Mutating a minibinder against IgGFc-binding protein N-terminal domain-containing protein

Target, IgGFc-binding protein N-terminal domain-containing protein: MLVLAASVNAAEPEPFSRLNTVEVKSVFPEFKIRVHYDPAVSTVRNQPHVGKDSGIPIVDVLDTRIDRTSRDRFTITYTDGLSADPGFLISPVGTDMIVGDIWGLELFVPGNGAVYVTGHTNNHYNQRKTFVLKNGKLVEIRQPFYYVGLDSKAKQDITIFSDKSEKEPVASIPSGAQLTVLLNEGEHYLIKTPMGLVGWARFVDHGQGAELIEGLYYRGD

Starting binder: MVRFRIDDDLTLDLYRLSDRRYQLDLRYEDEDQRVEARWTFEADPRSLAEVADSLAFQLGVDPEEVR

Modelled complex:
Amino acid sequence: MLVLAASVNAAEPEPFSRLNTVEVKSVFPEFKIRVHYDPAVSTVRNQPHVGKDSGIPIVDVLDTRIDRTSRDRFTITYTDGLSADPGFLISPVGTDMIVGDIWGLELFVPGNGAVYVTGHTNNHYNQRKTFVLKNGKLVEIRQPFYYVGLDSKAKQDITIFSDKSEKEPVASIPSGAQLTVLLNEGEHYLIKTPMGLVGWARFVDHGQGAELIEGLYYRGD
Amino acid sequence: MVRFRIDDDLTLDLYRLSDRRYQLDLRYEDEDQRVEARWTFEADPRSLAEVADSLAFQLGVDPEEVR
């Protein structure tokens, strides 16, 4: 999927418009691992080796100031994990202390006090997560909703409703029919039909979501 | 106010209500129906621009309008 970041306006949203990218090698060729960074606050290392105790390949990706207003520096390490669980470990420079353990394929470290991740790992399609430093540890900040943007098909019949109370149905989407999942809030998904009808559906967990909409979730572990 | 246009018919408006409180208004509207939702939430004391930057990343789109 090509994401176009075209703008004729005087300003674009920071911090993402000016980041450099380092590609990180995975032993799994299907993983396209990328870390996006501001060169003013990051030093790229991109050095592979093998974990002494685990025997697992790791890559020291870069050192960074997660918050450009702080002097604290962190090393970001990539690992494929034991069973194809791509993720990033964050430690203060010169220590073995893990202050962040973030699963995903693409990491954004813009220097604004936050770290962002997207890509696979037990999340819905296209879920993007935000972590901030609190008391020296990276803590996930839950968003009021998550963008999905998935064009797909219903795998079973789905009823969508005018609101999240599920009292007034808007449409019934038959198995095999096209749909777009627009947004996620908790167990609720905003869904659009090809005829332009829009409504909410509730899936009690990611397993139900995976059984109802093609590609919405991985089938979990 | 910061506005994101996700779709021709779908917008999300971000407002700062106070120092730490924010509001998001979702509106889908076409000739046949209207769907609205509203959220309020707290964020650490930051500028509206920093909150909007997080949303731009989450949405994958630049804001259409800033006021």

All structures and binding outcomes described here were computed rather than measured.

1. D32V+D62E gave stronger predicted binding than the starting binder and became the reference. Binder loop residue 62 kept its contact with target P13 and, as glutamate, also hydrogen-bonded to the backbone of target E14, probably thanks to its extra reach. Binder position 32 made no lasting contact in either form.

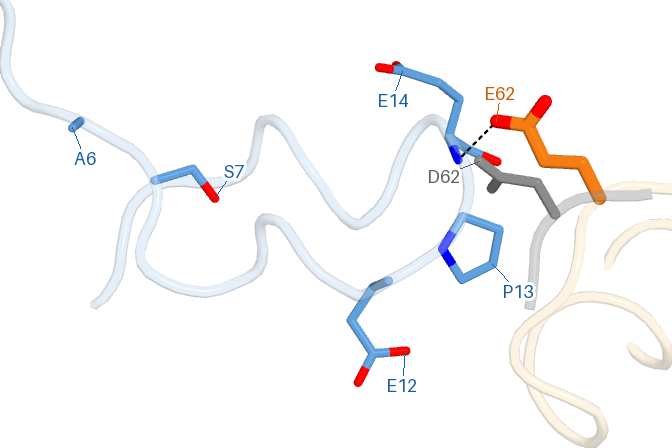
D62E near target E12, P13 and E14, with the old side chain gray, the new one orange and target residues blue. Only one of the repeated predictions is pictured each time, with dashes for its possible hydrogen bonds; the description keeps to bonds found in a majority of the models.

2. D9T+V35L+W39F was expected to reduce affinity and was dropped. On binder strand 4, F39 still lay against target P144, F145 and E185, but without the indole NH it lost the hydrogen bond to E185, a plausible cause. Binder T9 and L35 only grazed the target.

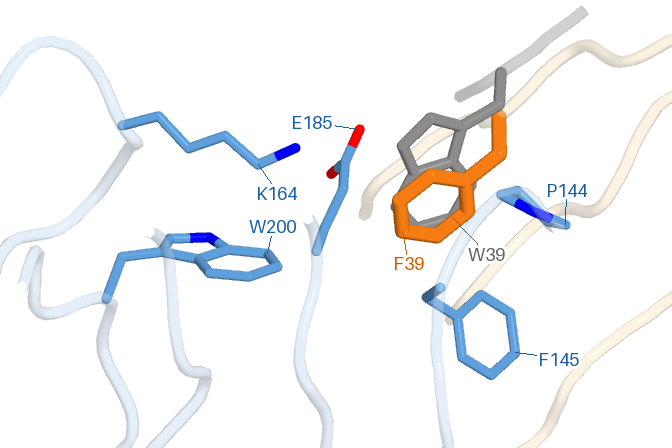
W39F with target P144, F145 and E185.

3. D8E+D30S+D53N made predicted binding much stronger, and this mutant became the reference. In the binder helix, N53 settled against target Y116, which aspartate had only brushed. Binder E8 and S30 made no steady contacts, although binder Y28 gained one with target G196. Removing two negative charges near the interface may have made it cheaper to shed water.

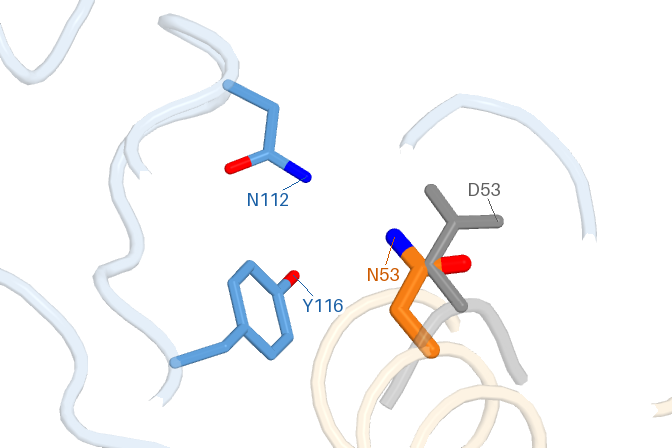
D53N beside target N112 and Y116.

4. I6M+Y28E was expected to hurt and was not kept. On binder strand 1, M6 added target L182 and L183 to the existing Y147 contact. On strand 3, however, E28 lost the tyrosine's packing against target G196 and V198 and its hydrogen bond to the G196 backbone. A short, charged side chain probably suited that nonpolar patch poorly.

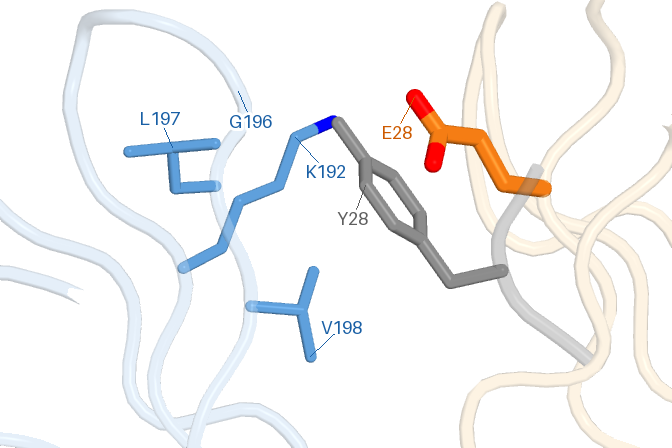
Y28E with target K192, G196, L197 and V198.

5. I6V+L12F+F57Y left predicted binding about the same, so the reference stood. Binder Y57 stayed among target F16, F108 and Y116 and added a hydrogen bond to the target V117 backbone, while binder F12 reached target L183. The smaller V6 loosened its hold on target Y147, and small losses like this may have offset the gains.

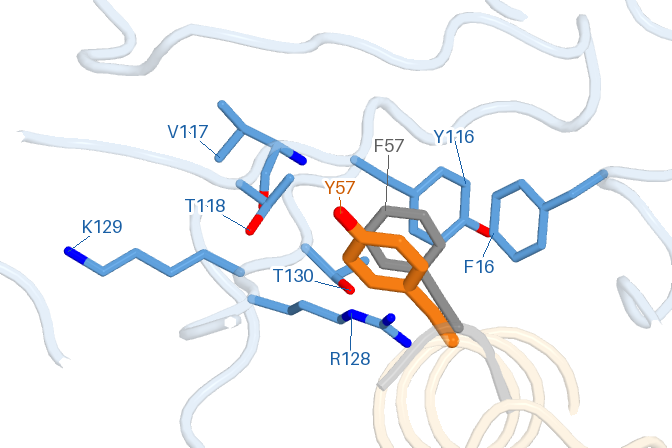
F57Y among target F16, Y116, V117 and R128.

6. V35F+A43D was expected to enhance affinity and became the reference. On binder strand 4, valine had rested on target V198 alone, whereas F35 spanned L190, V198 and W200. Fuller coverage of this hydrophobic patch seemed the likelier explanation, since binder D43 only skimmed target I141.

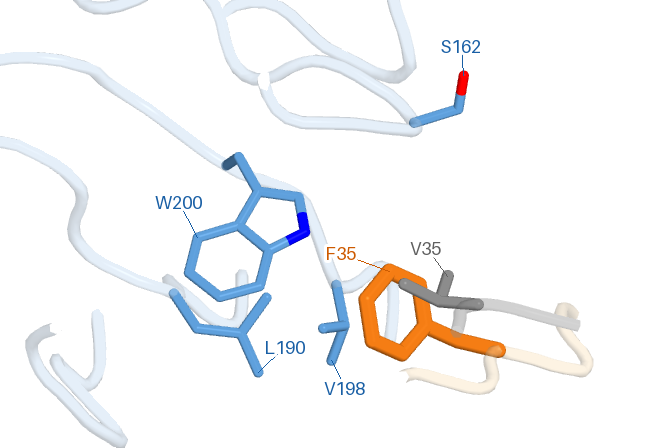
V35F against target L190, V198 and W200.

7. With S30D+L59F, predicted binding was much weaker, and the mutant was discarded. Binder S30 and Y28 had both hydrogen-bonded to the target G196 backbone, and both bonds disappeared. Aspartate cannot replace serine as a donor, which may explain part of the loss. In the binder helix, F59 kept target Y147 and added F145, so its contacts showed no obvious penalty.

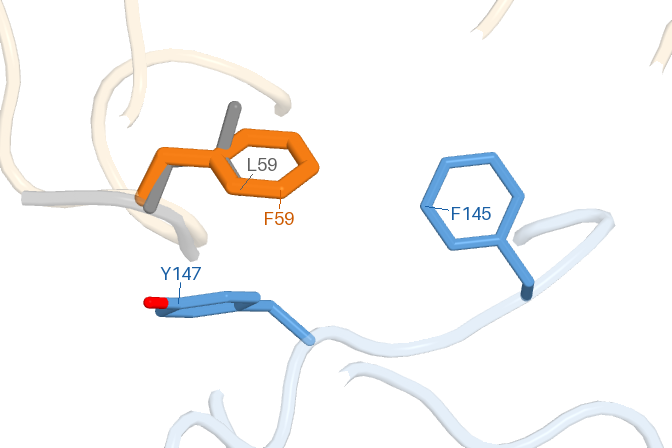
L59F beside target F145 and Y147.

8. R46Q+A56L+Q58A weakened predicted binding and was set aside. Binder Q58 had hydrogen-bonded to target Q143 and the Y147 backbone while leaning on Y146. Alanine kept none of this, which probably outweighed the new contact between binder L56 and target F16. Binder position 46 remained peripheral.

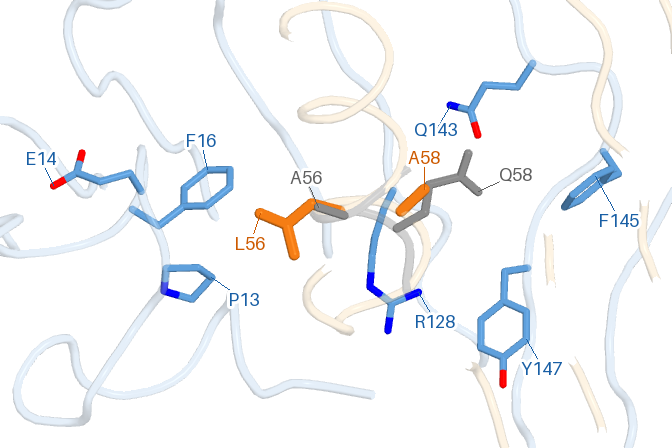
Q58A and A56L with target P13, F16, Q143 and Y147.

9. V32D+Q33N+F35L was expected to reduce affinity, leaving the reference unchanged. Binder D32 lost target G196, and binder L35 lost target W200. Binder N33 preserved the hydrogen bond to the target V198 backbone but no longer packed against that residue. Together the mutations appeared to thin the packing along strand 4 and the loop before it.

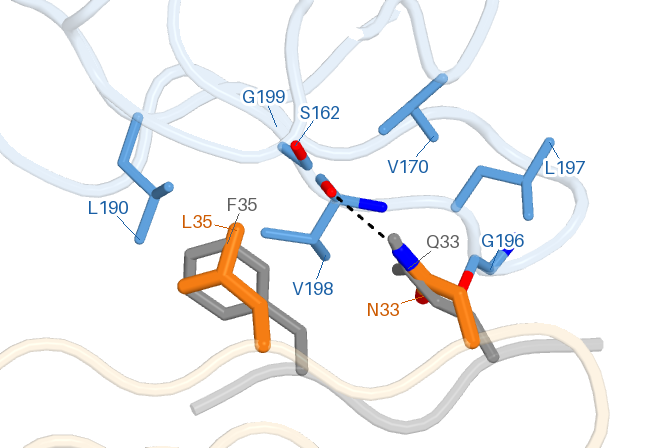
F35L and Q33N near target L190, L197 and V198.

10. L10Y+L26K+F35W was expected to hurt badly and was rejected. Binder K26 formed a salt bridge with target E185, but binder Y10 shifted from target L182 to L183 and L190, and binder W35 lost target W200. The binder S30 hydrogen bond also vanished. Two bulkier rings and a new charge may have unsettled the sheet on this largely hydrophobic surface.

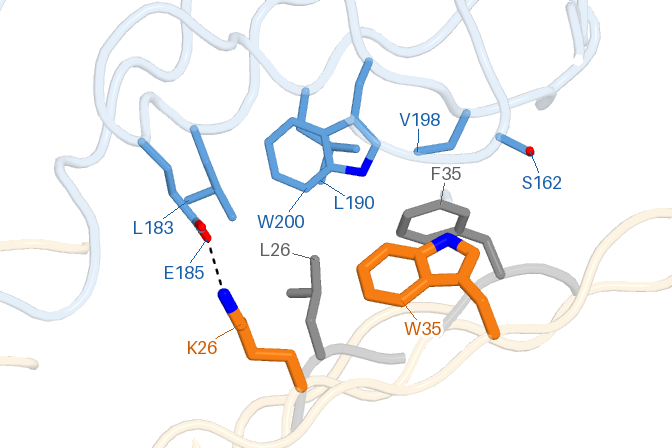
F35W and L26K with target L183, E185, L190 and W200.

11. For V32T+F57R, predicted binding was far weaker, and neither mutation was kept. Binder F57 had nestled among target F16, F108, Y116, V117, T118 and R128. Arginine gained a salt bridge to target E12 but packed against only F16 and F108, suggesting that charge was a poor substitute for a ring in this aromatic pocket. Binder T32 also sat more loosely on target G196 and L197.

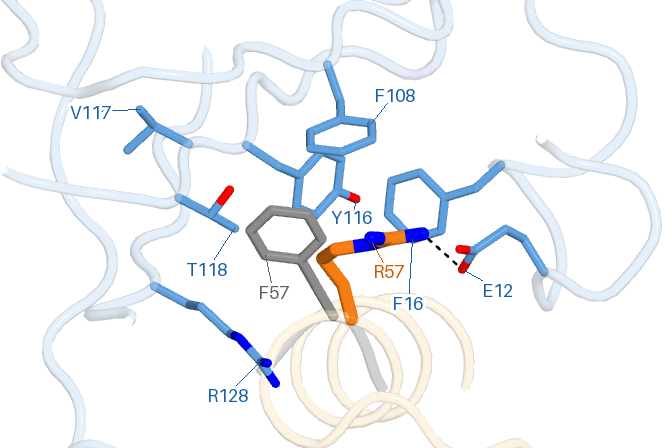
F57R among target E12, F16, F108 and Y116.

12. L26S+Q33R+L55V was expected to reduce affinity sharply and was dropped. Binder R33 held the hydrogen bond to the target V198 backbone but lost L197, and the binder S30 hydrogen bond broke. Binder positions 26 and 55 hardly met the target before or after, so the direct contacts did not fully explain so large a drop.

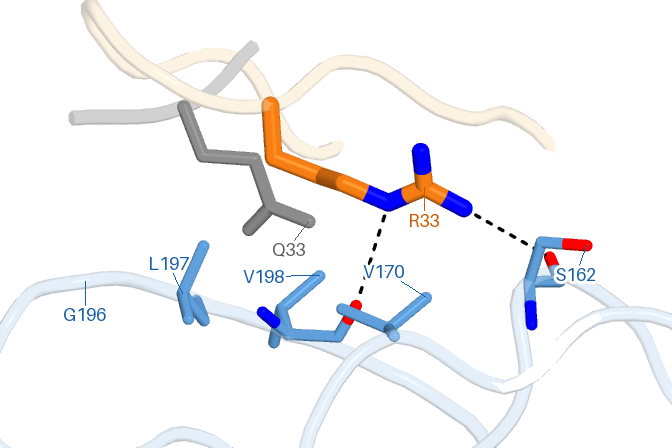
Q33R beside target G196, L197 and V198.

13. I6H+L24F+Q58K produced much weaker predicted binding and was not retained. Binder K58 still hydrogen-bonded to target Q143 but lost the Y146 packing and the Y147 backbone bond, perhaps because lysine can only donate hydrogen bonds whereas glutamine can also accept them. Binder H6 gained a hydrogen bond to target Y147 and binder F24 reached target P144, without rescuing the mutant.

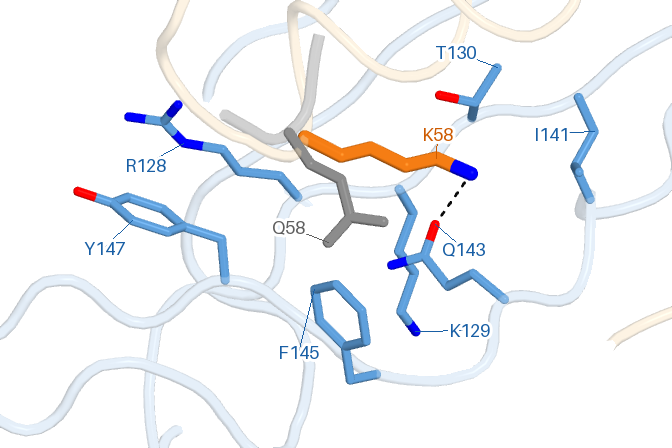
Q58K with target R128, Q143 and Y147.

14. L10F+L59K was expected to hurt, so the reference stayed. On binder strand 2, F10 kept target L182 and added V198. Binder K59 left target Y147 and lay beside target R128, where repulsion between positive charges was a likely cost. Binder Q58 also lost its hydrogen bond to target Q143.

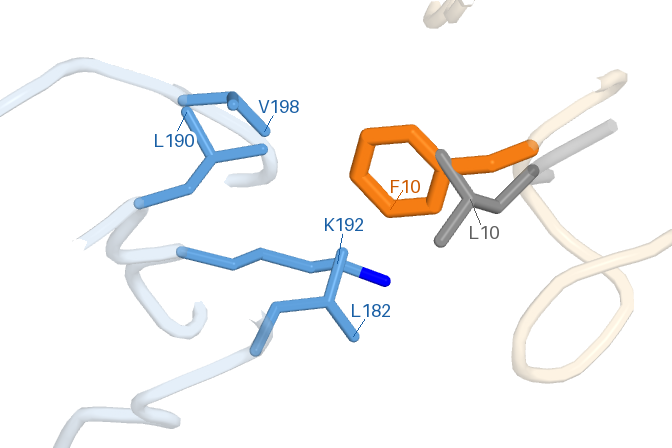
L10F near target L182, L190 and V198.

15. Predicted binding was weaker with D44W+L59W, which was discarded. Binder loop residue 44 traded its salt bridge with target K134 for packing against V132 and K134. Binder W59 spread from target Y147 onto F145 and L183, while binder I6 lost Y147 and binder W39 lost L183. The large ring may have displaced its neighbors.

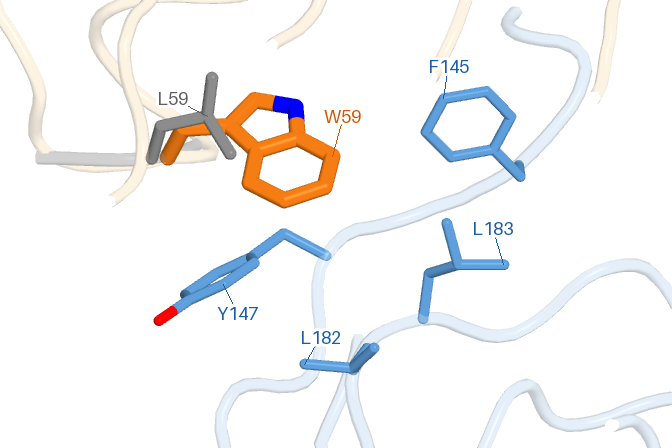
L59W against target F145, Y147 and L183.

16. I6V+S54A made little difference to expected affinity and was not adopted. Binder V6 still rested on target Y147, and binder A54 replaced a hydrogen bond to target T130 with simple packing. Both positions appeared to tolerate a slightly smaller side chain.

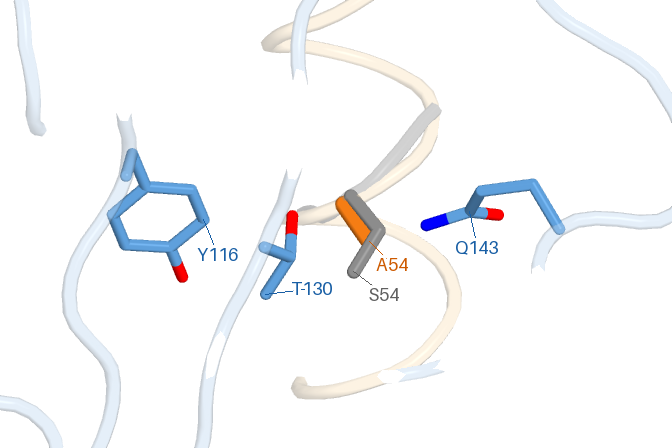
S54A with target Y116, T130 and Q143.

17. F57L+E62L was expected to reduce affinity greatly and was rejected. Binder L57 kept the backbone hydrogen bond to target R128 but no longer reached F108, V117 or T118, suggesting an underfilled pocket. Binder L62 lost both target P13 and the hydrogen bond to the E14 backbone, so either mutation could have contributed.

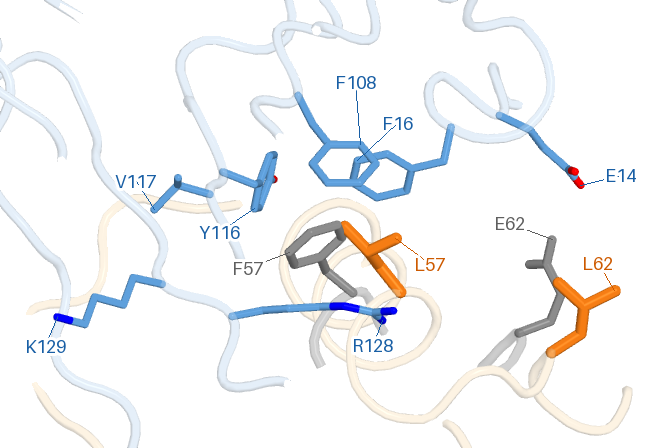
F57L and E62L with target E14, F16, F108, Y116 and R128.

The best design overall was mutant 6, which carried D8E+D30S+D32V+V35F+A43D+D53N+D62E. Its predicted binding was much stronger than that of the starting binder, and its interface was modelled with confidence.

Final binder: MVRFRIDEDLTLDLYRLSDRRYQLDLRYESEVQRFEARWTFEDDPRSLAEVANSLAFQLGVEPEEVR

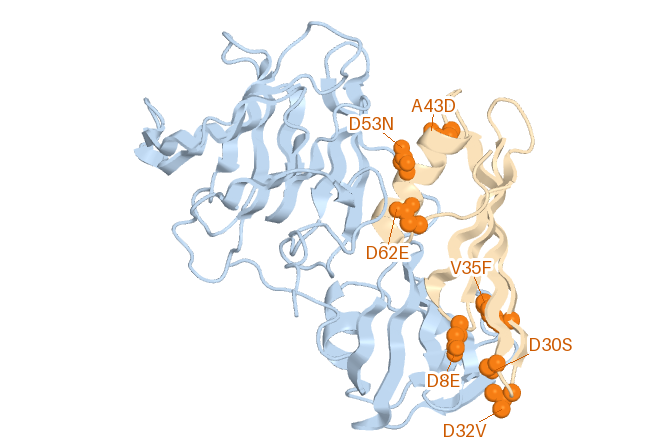
The final complex, with the target pale blue, the binder pale orange and side chains that differ from the start as orange spheres.

Every mutant combined mutations, so the preferences of single positions remain inferences. In the binder helix, the predictions favored an aromatic ring at 57, phenylalanine or apparently tyrosine, for the pocket lined by target F16, F108 and Y116. They also favored glutamine at 58 for hydrogen bonds to target Q143 and Y147, leucine at 59 against Y147, and neutral asparagine at 53. In the binder loops, E62 reached the target E14 backbone, and V32 covered target G196 and L197.

On the binder sheet, the predictions favored F35 over target L190, V198 and W200, and W39 for packing combined with a hydrogen bond to target E185. Binder Y28, S30 and Q33 supplied hydrogen bonds to the target backbone at G196 and V198. Predicted binding fell in mutants that put a charge at binder positions 26, 28, 30, 32, 33 or 57 to 59, shrank 57 or 58, or enlarged 59. Extra bulk or a new salt bridge did not compensate when established packing and hydrogen bonds were lost.